# Fitting an antibody to a winged helix-turn-helix regulator

How do you grip a protein surface that is already comfortable in water? Our target, a bacterial winged helix-turn-helix transcriptional regulator, offers a site where charged and polar groups mingle with hydrophobic side chains. Burying a polar group costs it its water, so a binder has to offer something in return. Every structure and binding change here comes from a computational model, and none from an experiment.

Here is the target: MKPFVRVMKALSDPSRVKIMKLLQRRQLCVCELTAGLGLAQPTVSKHLKILEEAGLVTSTKEGLWVNYRLADGESSPYAAALIGNLRHWLNDDPEIMRLYERLPHLNRETLCGK

Here is our starting antibody Fv: VH: QVQLQESGPGLVKPSETLSLTCTVSGFSISFYEVHWVRQAPGKGLEWLGVISGLGHTEYNTPFTSRLTISVDTSKNQFSLKLSSVTAADTAVYYCARGNIPGFRHWGQGTLVTVSS VL: EIVLTQSPDFQSVTPKEKVTITCRASQSVGTDLHWYQQKPDQSPKLLIKHASTLASGIPSRFSGSGSGTDFTLTINSLEAEDAATYYCQQAYSSPDTFGQGTKLEIK

This is the structural model for those sequences.
Amino acid sequence: MKPFVRVMKALSDPSRVKIMKLLQRRQLCVCELTAGLGLAQPTVSKHLKILEEAGLVTSTKEGLWVNYRLADGESSPYAAALIGNLRHWLNDDPEIMRLYERLPHLNRETLCGK
Amino acid sequence: QVQLQESGPGLVKPSETLSLTCTVSGFSISFYEVHWVRQAPGKGLEWLGVISGLGHTEYNTPFTSRLTISVDTSKNQFSLKLSSVTAADTAVYYCARGNIPGFRHWGQGTLVTVSS
Amino acid sequence: EIVLTQSPDFQSVTPKEKVTITCRASQSVGTDLHWYQQKPDQSPKLLIKHASTLASGIPSRFSGSGSGTDFTLTINSLEAEDAATYYCQQAYSSPDTFGQGTKLEIK
Repeated sequence: MKPFVRVMKALSDPSRVKIMKLLQRRQLCVCELTAGLGLAQPTVSKHLKILEEAGLVTSTKEGLWVNYRLADGESSPYAAALIGNLRHWLNDDPEIMRLYERLPHLNRETLCGK
Repeated sequence: QVQLQESGPGLVKPSETLSLTCTVSGFSISFYEVHWVRQAPGKGLEWLGVISGLGHTEYNTPFTSRLTISVDTSKNQFSLKLSSVTAADTAVYYCARGNIPGFRHWGQGTLVTVSS
Repeated sequence: EIVLTQSPDFQSVTPKEKVTITCRASQSVGTDLHWYQQKPDQSPKLLIKHASTLASGIPSRFSGSGSGTDFTLTINSLEAEDAATYYCQQAYSSPDTFGQGTKLEIK
């Protein structure tokens, strides 16, 4: 039961659902997600950690950047099922549609200035 | 170990229904998507459709009136039925396990020839 | 639907050379672009997922790059076993679509 509850709890937050929907479109670094969501960076980092521990997202390092993407679902069948089904859910939700309108303007080179 | 295997008749007559099964092992059908992809001889890959673990189906637009994808969880099987077939439906048919990113697990493929 | 156009359609290549294959999408697919290798009479094999992530068990001579509409698959030092047809695939928007394929042959 614990692995199932972990995944369901990770998706029981609107910001984490928004992160998942954004990552369906492409990988993003923390500052791009921060800009897209309009939240503080520590808050976004905490959301990403919760999602990662549930097997819903994964990260890779690219130089100084940490890029996040959807997990492949191999570690958890519950995570795999929800990752797959979320592709079909909420696509007409006004908040999700607004996020997708912002996504082309998220650019780590201009947003994350290093 | 994740495995998928297509099976069905290799020859189907025009205007009849092509019927295939994809038998799976190493994963629970109810937690994953299975996609169907075909490849005409000497041609590229064509996505046909998908069924999700919750039974949601999506079909590629040209096939919406002829294609049915289904699942039988008691047999660990996915099924594809394509009605009113023509020679243009001659292809190798694959099933593949989805759930982003990309299709890592494919069946071996089965050739279906549509001929009189 | 999103059309993927690969270039070139065919290339005859010498072992140990660098090979570049491109895939152009008719509209943005973000990084939801995947690459497959297919040898005759075999099912496709996933090489690169999400534009640039090497799939498990794939040799490091393969790499991918790009986002949006322009993507590249690179084989840095071609080996004889890399003779195959290569496809790009997008899963950004339903229906999923594949490029027309790029056939590589060894000289």

Numbering runs sequentially along each chain. Antibody residues are labelled heavy or light, and all others belong to the target. Each variant is compared with the parent, the best design so far. At the outset, the model cannot place the antibody on the target reliably.

## 1. Heavy 32 and 54, light 29

We begin with Y to G at heavy position 32, L to K at heavy 54 and V to I at light 29. Together they are predicted to be harmful. They span CDR-H1, CDR-H2 and CDR-L1, but without a dependable pose, contacts cannot tell us why.

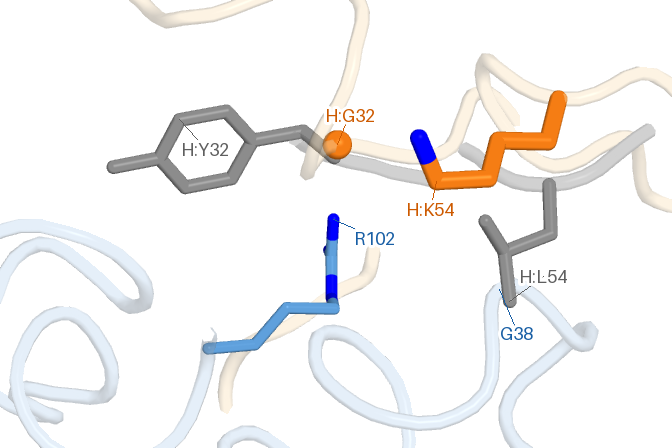
Heavy L54 to K and Y32 to G, with the old binder laid onto the new pose, showing old side chains in gray, new ones in orange and target G38 and R102 in blue. These views use one predicted model apiece and draw its polar contacts as dashes; the discussion ignores those that don't recur across predictions.

## 2. Light 91

A to D at light position 91, in CDR-L3, underperforms in silico. A small nonpolar side chain becomes a charged one, but its surroundings remain uncertain.

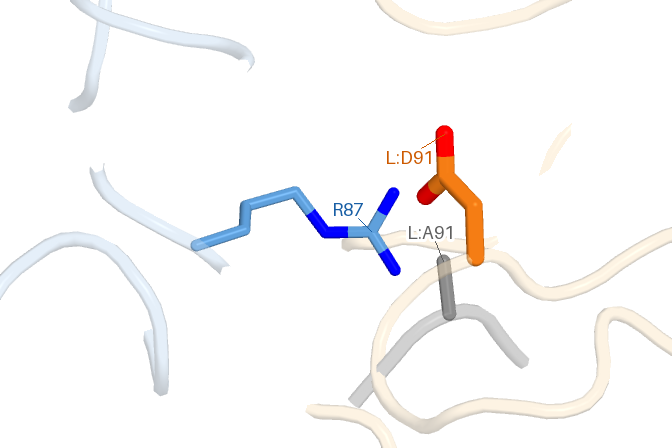
Light A91 to D, with target R87.

## 3. Heavy 31, light 91

Pairing F to G at heavy position 31 with A to D at light 91 is predicted to weaken binding. CDR-H1 loses a ring, though again we have no reliable structure to interpret.

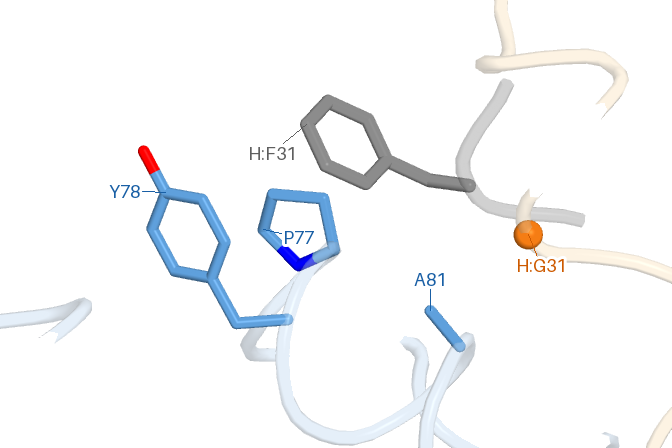
Heavy F31 to G, with target P77, Y78 and A81.

## 4. Heavy 31, light 92

Next come F to Y at heavy position 31 and Y to S at light 92, and the variant underperforms in silico. One ring gains a hydroxyl and another disappears, with the binding geometry still unresolved.

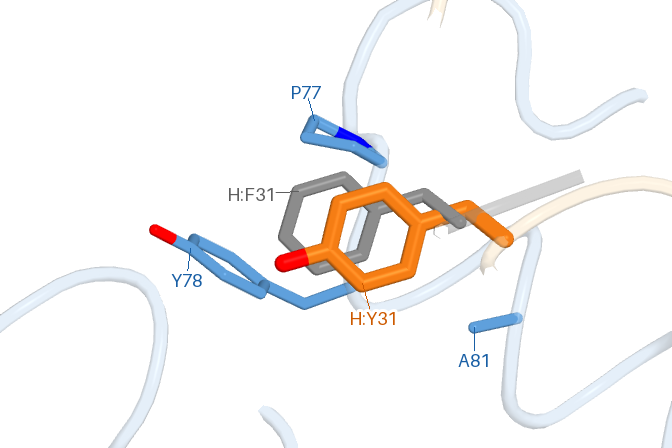
Heavy F31 to Y, with target P77, Y78 and A81.

## 5. Light 30

G to Q at light position 30 is predicted to be harmful. Losing glycine might restrict CDR-L1, but we have no trustworthy pose to check. The starting design remains the parent.

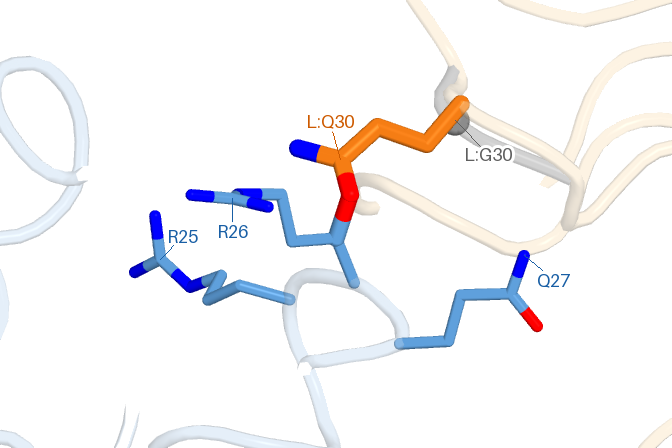
Light G30 to Q, with target R25, R26 and Q27 and the old binder laid onto the new pose.

## 6. Heavy 53

G to S at heavy position 53 is predicted to strengthen binding greatly, and this variant becomes the parent. We now have a well-defined complex, in which the CDR-H2 serine hydrogen-bonds to N85 on a target helix. Serine adds a hydroxyl and is less flexible than glycine, so it may both anchor and steady the loop.

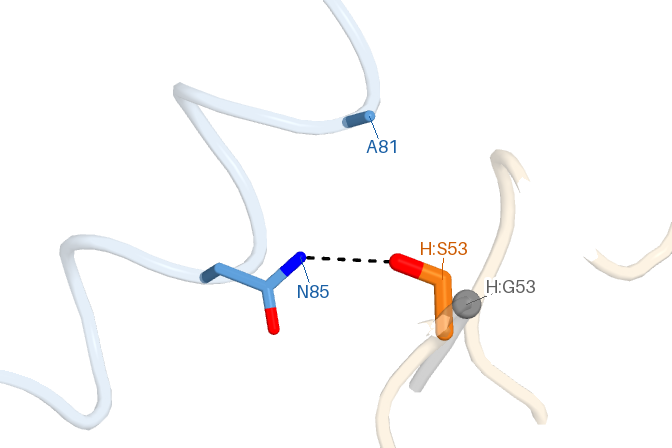
Heavy G53 to S, with target A81 and N85.

## 7. Heavy 31

With F to D at heavy position 31, binding is predicted to weaken. The phenylalanine rests against target P77, Y78 and A81, whereas aspartate only grazes P77, A80 and A81. Light T31 also loses its packing against R26. A short, charged side chain is probably a poor cover for this largely nonpolar patch.

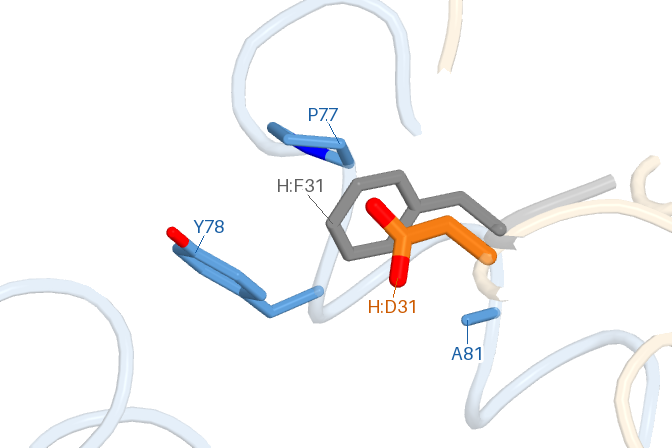
Heavy F31 to D, with target P77, Y78 and A81.

## 8. Heavy 52, light 32

Now take S to T at heavy position 52 with D to N at light 32. The pair far outperforms the parent in silico, and we carry both forward.

Heavy 52 trades a hydrogen bond to N85 for packing against H88. Light 32 gives up its salt bridge with R87, instead lying against R25 and hydrogen-bonding to the backbone of Q24 and R25. Light D96 takes over the salt bridge, and light H50 gains a hydrogen bond to Q27, while heavy N99 and P101 lose some packing. The benefit may lie in reaching the target backbone while keeping R87 paired, but neither substitution is tested alone.

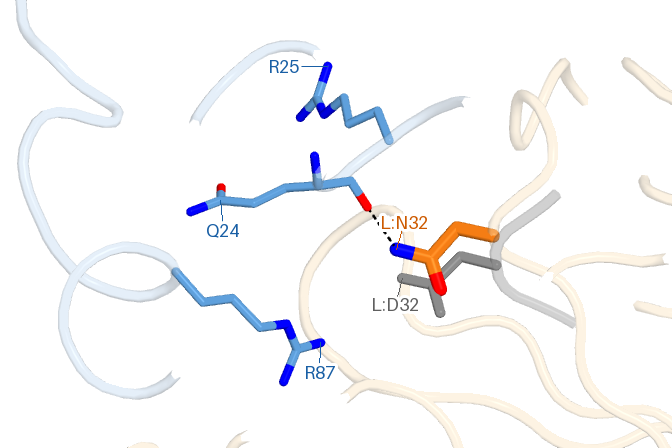
Light D32 to N, with target Q24, R25 and R87.

## 9. Heavy 54 and 101, light 32

This variant combines L to Y at heavy position 54, P to T at heavy 101 and N to T at light 32. The set is predicted to be very helpful, and gives us a new parent.

Heavy Y54 keeps leucine's packing against N85 and W89 and adds a hydrogen bond to W89. In CDR-H3, heavy T101 settles against L70 and D72, where proline has no lasting contact. Light T32 still bonds to the backbone of Q24 and R25.

Elsewhere, heavy Y32 meets P77, heavy R97 forms a salt bridge with E74, and heavy N99 shifts its hydrogen bond from the backbone of A80 to that of D72. Heavy E33 loses its bond to H88. CDR-H3 seems to reseat, though we cannot divide the credit from this comparison.

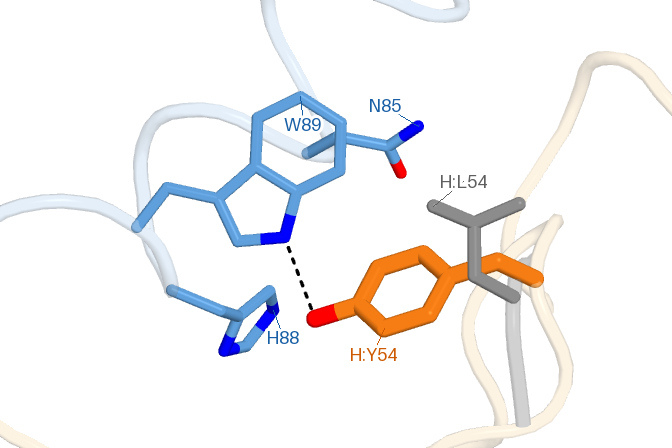
Heavy L54 to Y, with target N85, H88 and W89.

## 10. Heavy 33 and 100

E to Y at heavy position 33, together with I to L at heavy 100, is predicted to weaken binding sharply. In the parent, heavy E33 just brushes G84 and H88, while heavy I100 nestles against Q24 and R87. The variant can no longer be placed reliably. The tyrosine may be too bulky, or leucine's different branching may fit poorly.

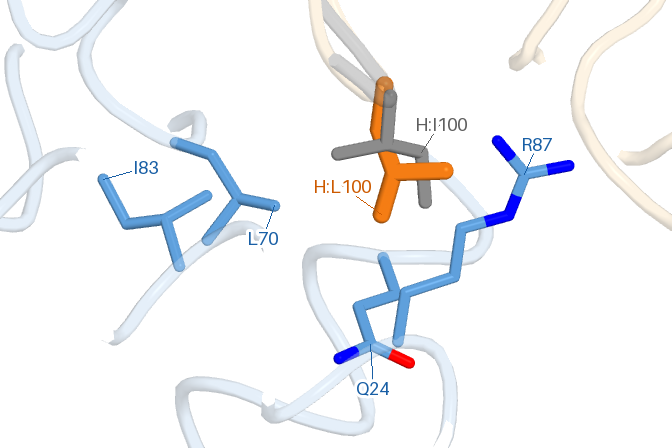
Heavy I100 to L, with target Q24, L70, I83 and R87.

## 11. Light 53

T to Y at light position 53, in CDR-L2, is predicted to be harmless but no improvement, so we keep the parent. Threonine touches and hydrogen-bonds to R69. Tyrosine bonds to Q27 instead and lies across Q27, T60 and R69, apparently an even trade.

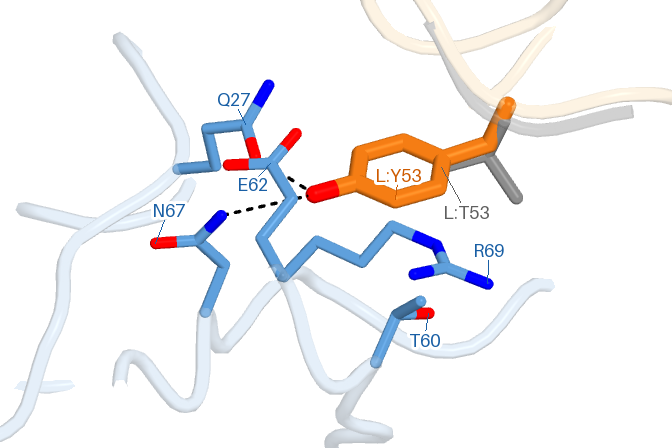
Light T53 to Y, with target residues including Q27, T60 and R69.

## 12. Heavy 104, light 50 and 92

Here we have R to Y at heavy position 104, H to Y at light 50 and Y to R at light 92. The combination underperforms in silico.

Heavy 104 moves from E74 to D72. Light 50 stays against R69 and adds R26, but its hydrogen bond switches from the backbone of L70 to that of L23. Light 92 still contacts R25, now bringing two positive charges together. Heavy T101, heavy H105 and light T53 each lose a contact too. Repulsion is one plausible contributor among several.

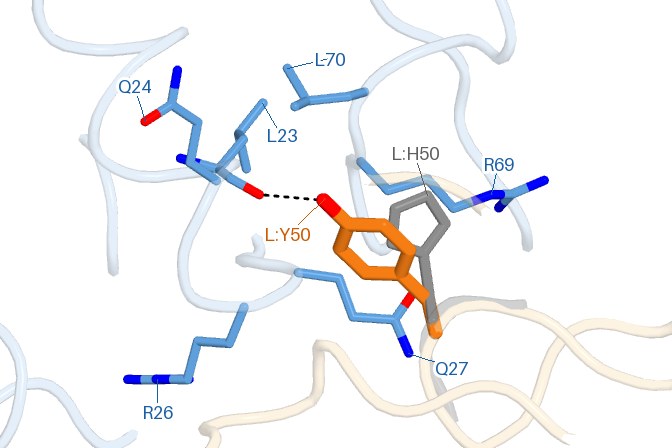
Light H50 to Y, with target residues including L23, R26, R69 and L70.

## 13. Heavy 54, light 30 and 92

Y to F at heavy position 54, G to T at light 30 and Y to F at light 92 are jointly predicted to be harmful. Both rings keep their packing, though heavy 54 loses its hydrogen bond to W89. Light T30 bonds to the R25 backbone, which glycine hardly reaches, and light T31 and H50 gain bonds to the target backbone too. However, light T31 lets go of Q27, and light T32 loses its bond to R25. This reshuffling of CDR-L1 may cost more than it returns.

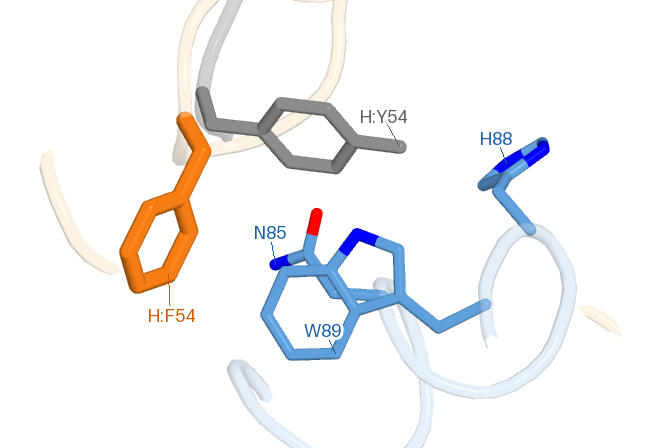
Heavy Y54 to F, with target N85, H88 and W89.

## 14. Heavy 54

On its own, Y to L at heavy position 54 is predicted to leave binding about the same, and tyrosine stays. Leucine covers N85 and W89 without the hydrogen bond, while heavy H56 gains contact with H88. That bond therefore looks dispensable, which points toward the other substitutions to explain variants 9 and 13.

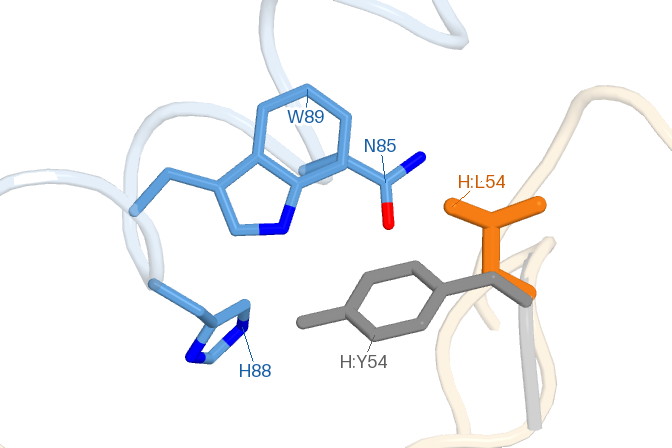
Heavy Y54 to L, with target N85, H88 and W89.

## 15. Heavy 100 and 101

With I to A at heavy position 100 and T to G at heavy 101, the variant badly underperforms in silico. Isoleucine's packing against Q24 and R87 dwindles to a glancing contact with R87, and glycine keeps no stable hold on L70 or D72. Hydrogen bonds from heavy N99, light H50 and light T53 disappear, and light K49 approaches the similarly charged R69. Together, these two side chains seem to brace the wider interface.

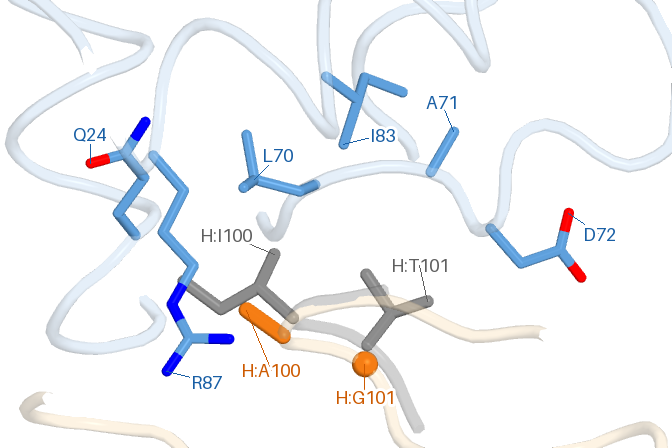
Heavy I100 to A and T101 to G, with target residues including Q24, L70, D72 and R87.

## 16. Heavy 54, light 91

Y to S at heavy position 54 plus A to Y at light 91 is predicted to weaken binding. Serine hydrogen-bonds to N85 but leaves W89, while light 91 keeps its backbone bond to R87. CDR-H2 gains other contacts with N85 and H88, yet light D96 loses its salt bridge, and light T31 and H50 each lose a contact. Either reduced packing at heavy 54 or added bulk at light 91 could be responsible.

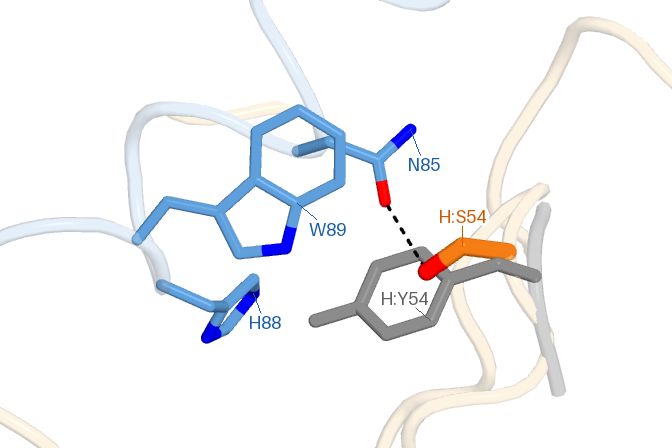
Heavy Y54 to S, with target N85, H88 and W89.

## What this target wants

Our best design is variant 9, which differs from the start in carrying heavy T52, S53, Y54 and T101, and light T32.

Here is its sequence: VH: QVQLQESGPGLVKPSETLSLTCTVSGFSISFYEVHWVRQAPGKGLEWLGVITSYGHTEYNTPFTSRLTISVDTSKNQFSLKLSSVTAADTAVYYCARGNITGFRHWGQGTLVTVSS VL: EIVLTQSPDFQSVTPKEKVTITCRASQSVGTTLHWYQQKPDQSPKLLIKHASTLASGIPSRFSGSGSGTDFTLTINSLEAEDAATYYCQQAYSSPDTFGQGTKLEIK

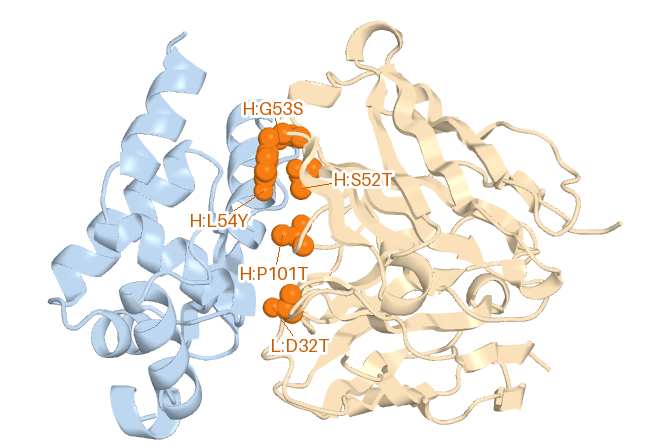
The whole final complex, with the target pale blue, the binder pale orange and side chains that differ from the start as orange spheres.

In the heavy chain, the predictions favor serine at 53 to meet target N85, the clearest single gain. They prefer phenylalanine to aspartate at 31, against P77 and Y78, and accept tyrosine or leucine at 54, against W89. Combined substitutions support branched side chains at three positions: heavy T52 against H88, heavy I100 against Q24 and R87, and heavy T101 against L70 and D72.

At light 32, again judging from combinations, they favor a small, neutral, polar residue that bonds to the backbone of Q24 and R25. The modelled interface also pairs charges: light D96 with R87, light K49 with D72 and heavy R97 with E74.

The predictions discourage trimming heavy 100 and 101 together, or combining tyrosine at heavy 33 with leucine at heavy 100. More tentatively, they argue against replacing light G30, enlarging light A91 or putting a positive charge at light 92, beside target R25.